The target is a tail protein from Pseudomonadota.

Target sequence: MTRTKANLAASTAIATAATPEVRTVTLDAPFTRGETKIETVLVRKPKSGSLRGLSLSGLLNLEYGALETLLPRITDPMLSKQDIANLDPADLTQLGSEVMDFLLPKGAKQDLSQRT

Starting binder sequence: SKNKDRVLKRLKKKYIKFMPEKDADEIVETIKSFPVLEEEEQLEQIFAQMFRAYKKIVNRRANNQ

Predicted complex (target, then binder):
């Protein structure tokens, strides 16, 4: 009998893992937050609650305000608005493209392997 | 709300001529998952935006074979 299945983060982790679309973004310009160097960011598929107050049009256009609102809700480590304001623009664009990939049909999902 | 569903059904029927129905279904579901209520004109523009983004990615893959 294992408590891990029923009790702890197992149901939360299983719910996250049961939506297996978590993307890893390696930052082109890692930054330091305190003594921690942030080199990679996990981006989770947004749930409808995470989309509160956002327009789909804003996200599809990678508008800064939309990304600034959404990314703290779906990133690990969590990116604050201050972190987002200091990101390399290429990294912000890459994070936005992962969000875009979650919003588009699965038939287009392989495009993330394209650099150009 | 019934008007939104009717508009989305009409838009899907239009776009399945240019994309697999499964993919058009996913676009409809994504639009419905946003809690913001949108007017008919906005639904058409958003569907078109999602189709253009989808097509750009699909075309890029096809050309890079």
């Amino acid at each position: 009998m294992t408590r891990t299945k029923a009790n702890l983060a197992a149901s939360t982790a299983i719910a996250t893992a049961a939506t297996p679309e978590v993307r890893t973004v390696t930052l082109d310009a890692p930054f330091t937050r305190g003594e921690t160097k942030i080199e990679t960011v996990l981006v989770r598929k947004p749930k409808s609650g995470s989309l509160r107050g956002l327009s789909l049009s804003g996200l599809l256009n990678l508008e800064y305000g939309a990304l600034e609102t959404l990314l703290p809700r779906i990133t690990d480590p969590m990116l604050s608005k201050q972190d987002i304001a200091n990101l390399d623009p290429a990294d912000l664009t890459q994070l936005g493209s992962e969000v875009m990939d979650f919003l588009l049909p699965k038939g287009a999902k392989q495009d993330l392997s394209q650099r150009t | 709300s019934k008007n939104k569903d009717r508009v989305l059904k009409r838009l899907k029927k239009k776009y399945i001529k240019f994309m697999p129905e499964k993919d058009a279904d996913e676009i409809v579901e994504t639009i419905k998952s946003f809690p913001v209520l949108e007017e008919e004109e906005q639904l058409e523009q958003i569907f078109a935006q999602m189709f253009r983004a989808y097509k750009k990615i699909v075309n890029r893959r096809a050309n890079n074979q």

All structures and outcomes here are computed predictions, with no experiment behind them.

Problem: The binder's loop residue Phe34 rests against target Leu51, Ser55, Leu56, Leu59 and Leu103. What does F34V do?

Solution: The variant ranks lower than the start, which remains the running best. No reliable bound arrangement emerges, so its contacts are unknown. Valine is probably too small to cover this leucine-rich patch.

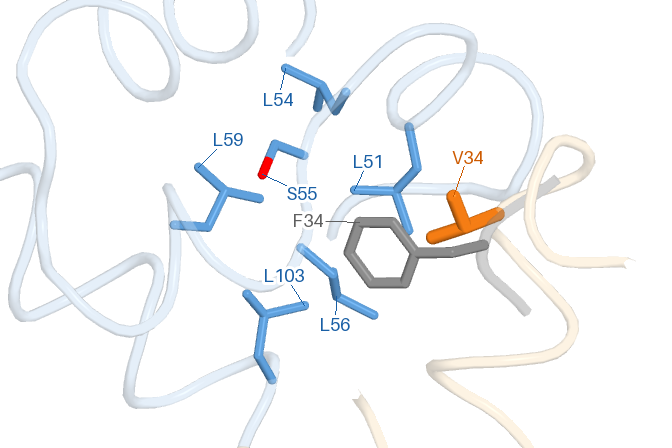
F34V with target Leu51, Leu56, Leu59 and Leu103, the old side chain in gray, the new in orange and the target's residues in blue. Throughout, dashed lines are the polar contacts of just the one model drawn; the discussion ignores those that don't recur across predictions.

Problem: In the same binder loop, Val36 only grazes target Leu54. How does V36E fare?

Solution: It ranks higher and becomes the running best. Glu36 merely brushes target Leu54 and Ser55, so contacts do not explain the gain. A charged side chain may suit this peripheral position.

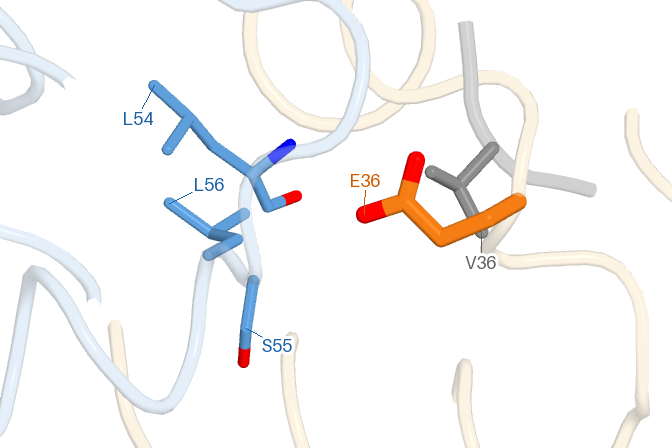
V36E beside target Leu54, Ser55 and Leu56.

Problem: Binder Leu37, also in the loop, leans on target Leu56. What follows from L37F?

Solution: The change is predicted to be harmful and is dropped. Phe37 still meets target Leu56, as binder Met50 now does too. The contacts give no clear reason, though the rigid ring may fit awkwardly.

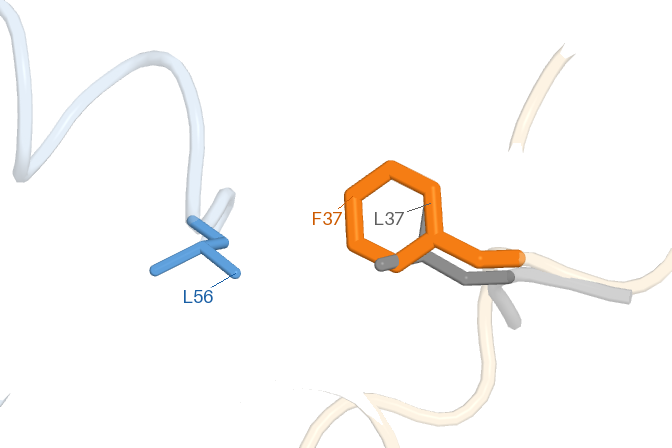
L37F at target Leu56, with the old binder laid onto the new pose.

Problem: What if L37M replaces that same leucine against target Leu56?

Solution: The ranking hardly moves, and Leu37 stays. Methionine keeps the contact, and its flexible chain probably mimics leucine better than a ring does.

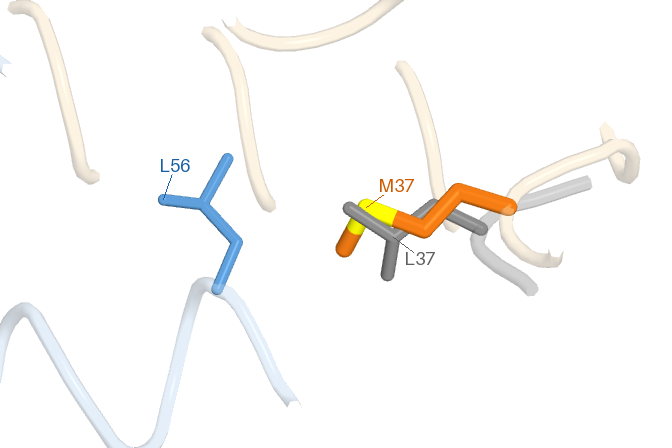
L37M next to target Leu56.

Problem: Thr30, in binder helix 2, touches target Leu56 and Leu103 and hydrogen-bonds to the latter's backbone. How does T30A compare?

Solution: It ranks far lower and is set aside. Ala30 scarcely reaches target Leu103 and has no hydroxyl for the hydrogen bond, which likely helps position the helix.

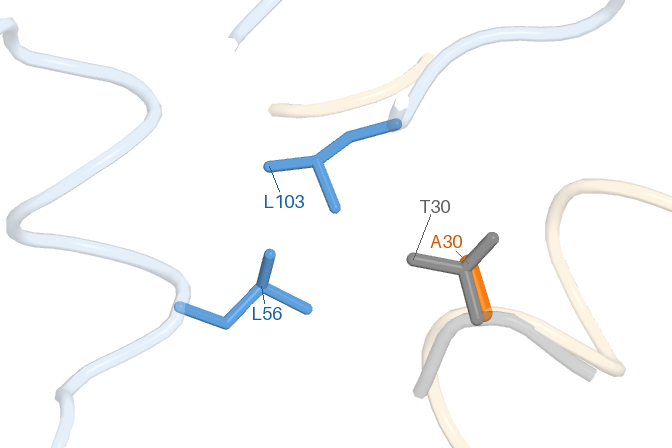
T30A with target Leu56 and Leu103.

Problem: Ile46, in binder helix 3, lies against target Leu56, Ser57 and Leu60. What is the effect of I46Y?

Solution: This step is predicted to be very harmful, so Ile46 remains. Tyr46 keeps target Leu56 and Ser57 but loses Leu60, while the backbone of binder Ser33 gains a hydrogen bond to target Ser48. The long, polar-tipped ring probably fits poorly where a compact hydrophobic group sat.

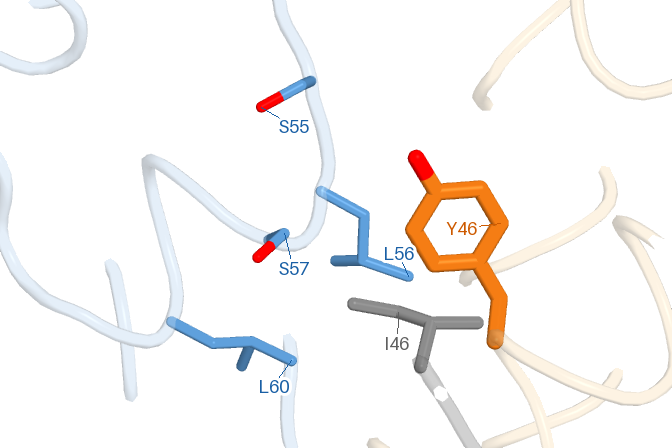
I46Y among target Ser55, Leu56, Ser57 and Leu60.

Problem: Binder Glu26, in helix 2, touches target Pro105 and hydrogen-bonds to the Lys106 backbone. Binder Gln49, in helix 3, hydrogen-bonds to target Ser57 and Asn61 and touches Leu60. Where does E26Y+Q49H rank?

Solution: About level with the running best, and neither change is kept. Tyr26 hydrogen-bonds to target Lys45 and the Phe102 backbone and lies on Leu104 and Pro105. His49 retains only target Leu60, and binder Tyr54 and Ile57 leave target Ala108. Gains may offset losses, but the two changes cannot be judged separately.

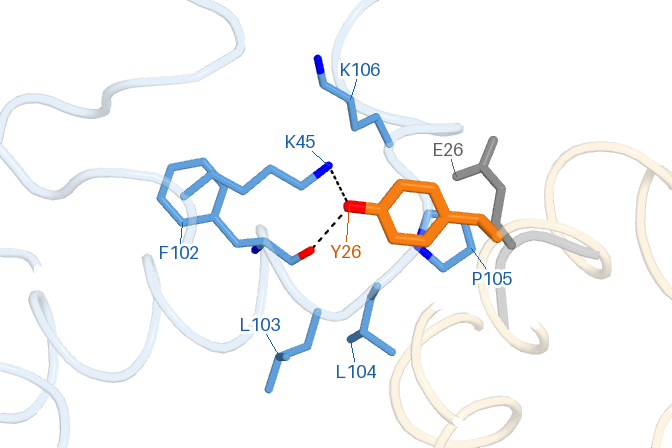
E26Y near target Lys45, Phe102, Leu104, Pro105 and Lys106.

Problem: Binder Ile57, in helix 3, contacts target Ala108. What happens with I57K?

Solution: It is predicted to be harmless but no help, and is not adopted. Lys57 lies against target Leu104 instead, its hydrocarbon stem perhaps trading one modest contact for another.

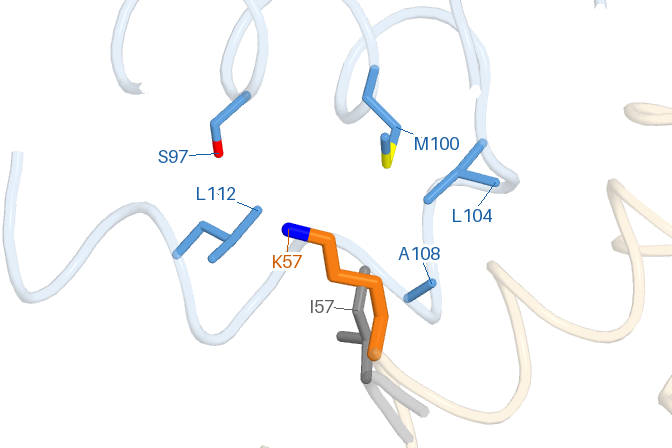
I57K with target Met100, Leu104 and Ala108.

Problem: Ser33, in binder helix 2, makes only glancing contact with target Ser48 and Leu51. What does S33L bring?

Solution: The design ranks higher, and S33L joins V36E in the running best. Leu33 settles against target Leu51, probably extending the hydrophobic cover that neighboring binder Phe34 provides.

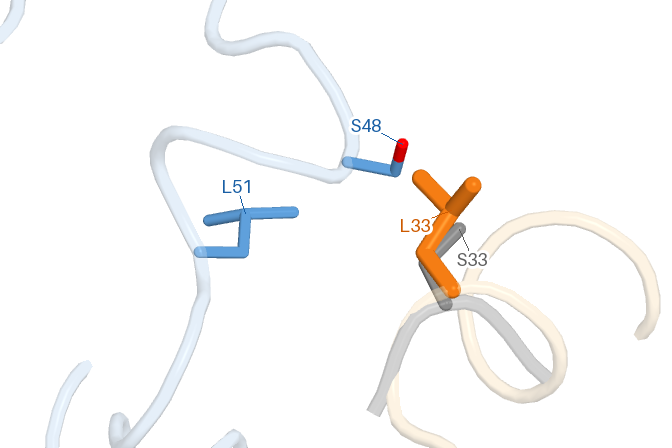
S33L beside target Ser48 and Leu51.

Problem: Binder Ile57 now touches target Leu104 as well as Ala108. How does I57K fare in this setting?

Solution: The rank is essentially unchanged, and the running best keeps Ile57. Lys57 forms a salt bridge with target Asp101 and touches Ala108 and Lys109. Repulsion from the positive charge of that target lysine may cancel the benefit.

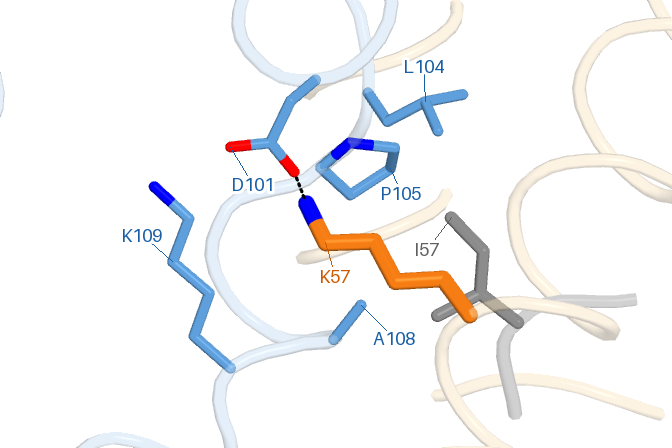
I57K among target Asp101, Leu104, Ala108 and Lys109.

Problem: What does E26L do where binder Glu26 meets target Pro105 and hydrogen-bonds to the Lys106 backbone?

Solution: It ranks far lower, so Glu26 stays. Leu26 keeps only target Pro105. Binder Met50 gains target Leu60, but binder Tyr54, Ile57 and Val58 all lose target Ala108. Unlike glutamate or tyrosine, leucine cannot make side-chain hydrogen bonds, which this position seems to need.

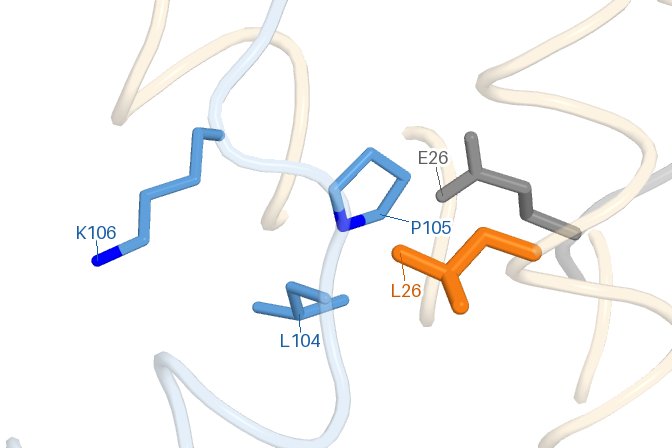
E26L with target Leu104, Pro105 and Lys106.

Problem: Binder Thr30 sits against target Leu103, hydrogen-bonded to its backbone. What comes of T30F?

Solution: The change is predicted to be very harmful and is discarded. The binder cannot be placed with confidence, leaving no contacts to interpret. Both a smaller and a larger nonpolar residue fare badly here, suggesting that the hydroxyl matters, and the ring may also crowd the target.

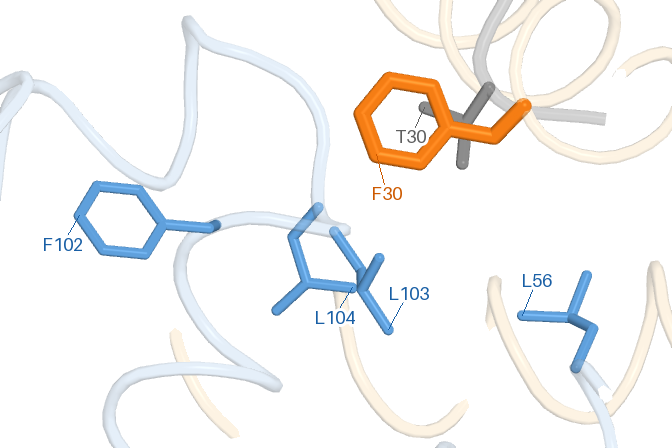
T30F near target Leu56, Phe102, Leu103 and Leu104.

Problem: In binder helix 3, Ala53 touches target Leu104, while binder Ile57 touches target Leu104 and Ala108. How does A53L+I57K compare?

Solution: The pair ranks higher, and both changes enter the running best. Leu53 reaches target Leu60, Met100 and Leu104. Lys57 lies along target Leu104, forms a salt bridge with Asp101 and hydrogen-bonds to the Asp101 and Pro105 backbones. Binder Ile46 and Met50 gain target Leu60, although binder Gln49 loses its hydrogen bond to target Ser57. Since I57K alone is neutral in the same design, the fuller packing of Leu53 likely makes the difference, alone or in concert with the lysine.

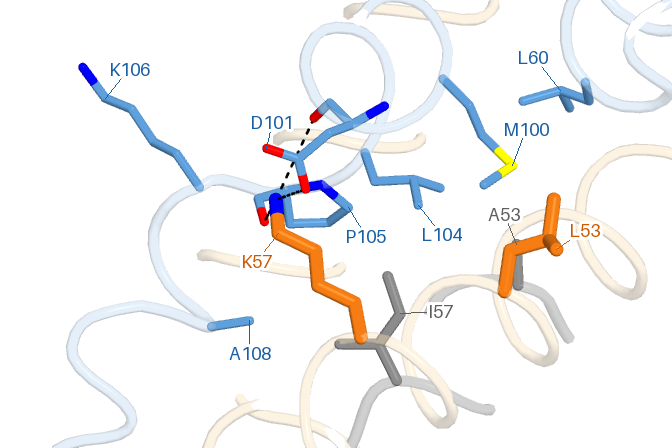
A53L+I57K with target Leu60, Met100, Asp101, Leu104 and Pro105.

Problem: Binder Phe34 now spans target Leu51, Leu54, Ser55, Leu56 and Leu59. What is the result of F34L?

Solution: This variant ranks far lower, and Phe34 is retained. Leu34 reaches only target Leu51 and Leu56. Binder helix 2 gains some contacts, but binder Leu37, Leu53 and Lys57 lose their links to target Leu56, Met100 and Pro105, respectively. As with valine, hydrophobicity alone seems insufficient without the ring's breadth.

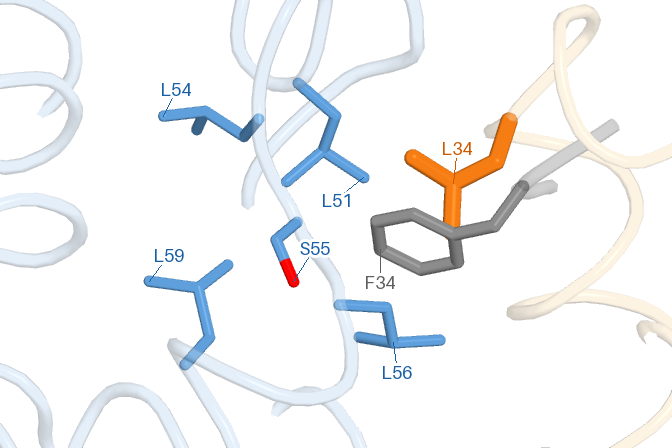
F34L among target Leu51, Leu54, Ser55, Leu56 and Leu59.

Problem: Asp23, in binder helix 2, rests on target Pro105. How does D23L do?

Solution: It is predicted to be very harmful and is left out. Leu23 touches target Pro105 and Gly107, binder Thr30 regains its hydrogen bond to target Leu103, and binder Lys57 loses target Leu104. These shifts do not explain so large a drop. Possibly a negative charge suits the surroundings of target Lys106.

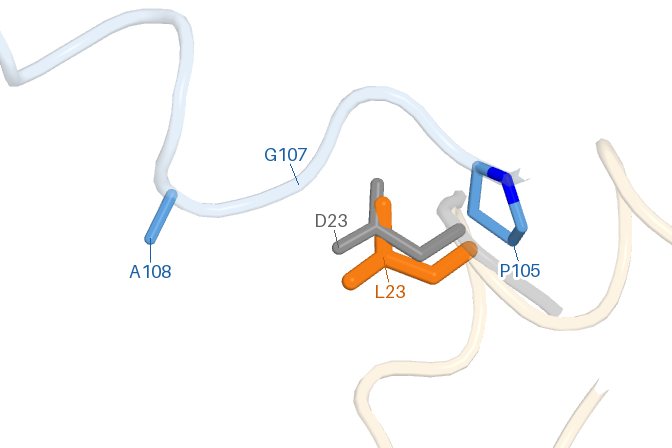
D23L beside target Pro105, Gly107 and Ala108.

Problem: Binder Arg61, in helix 3, touches target Lys109, and binder Asp23 still meets target Pro105. What about D23L+R61H?

Solution: The pair ranks lower than the running best and is not kept. Leu23 again touches target Pro105 and Gly107, His61 keeps target Lys109, and binder Met50 and Lys57 lose target Leu104. The drop is milder than with D23L alone, perhaps because histidine puts less positive charge near that target lysine.

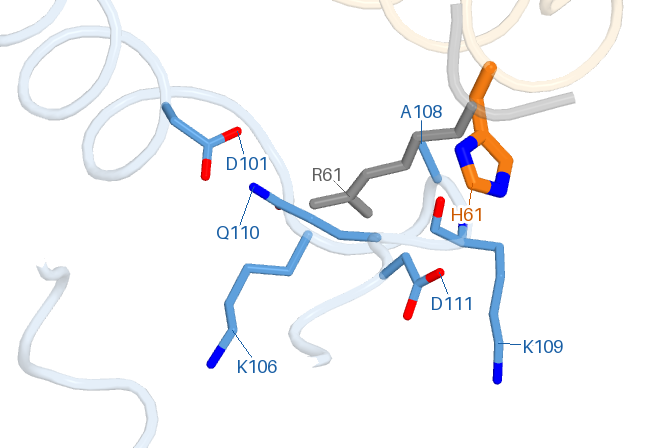
R61H near target Ala108, Lys109, Gln110 and Asp111.

The best design overall carries S33L+V36E+A53L+I57K. It ranks far higher than the start, and its interface is predicted with confidence.

Final binder sequence: SKNKDRVLKRLKKKYIKFMPEKDADEIVETIKLFPELEEEEQLEQIFAQMFRLYKKKVNRRANNQ

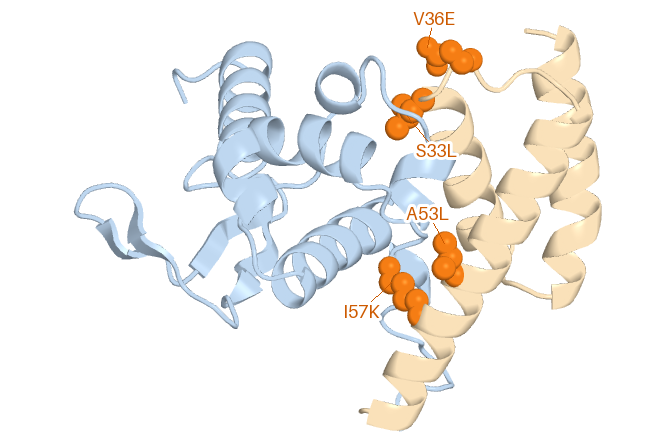
The whole final complex, with the target pale blue, the binder pale orange and side chains that differ from the start as orange spheres.

The predictions favor a binder that covers the target's leucine-rich surface with well-fitted hydrophobic groups. On the binder, that means a broad ring at Phe34, flanked by aliphatic Leu33 and Leu37, with compact Ile46 and space-filling Leu53 on helix 3. Around this core they favor polar side chains: small, hydroxyl-bearing Thr30, a hydrogen-bonding residue at position 26, and acidic Asp23 and Glu36. Binder Lys57 suits target Asp101, but accompanies a gain only alongside binder Leu53. The changes to avoid are shrinking Phe34, putting aromatic rings at binder positions 37 or 46, and making positions 23, 26 or 30 nonpolar.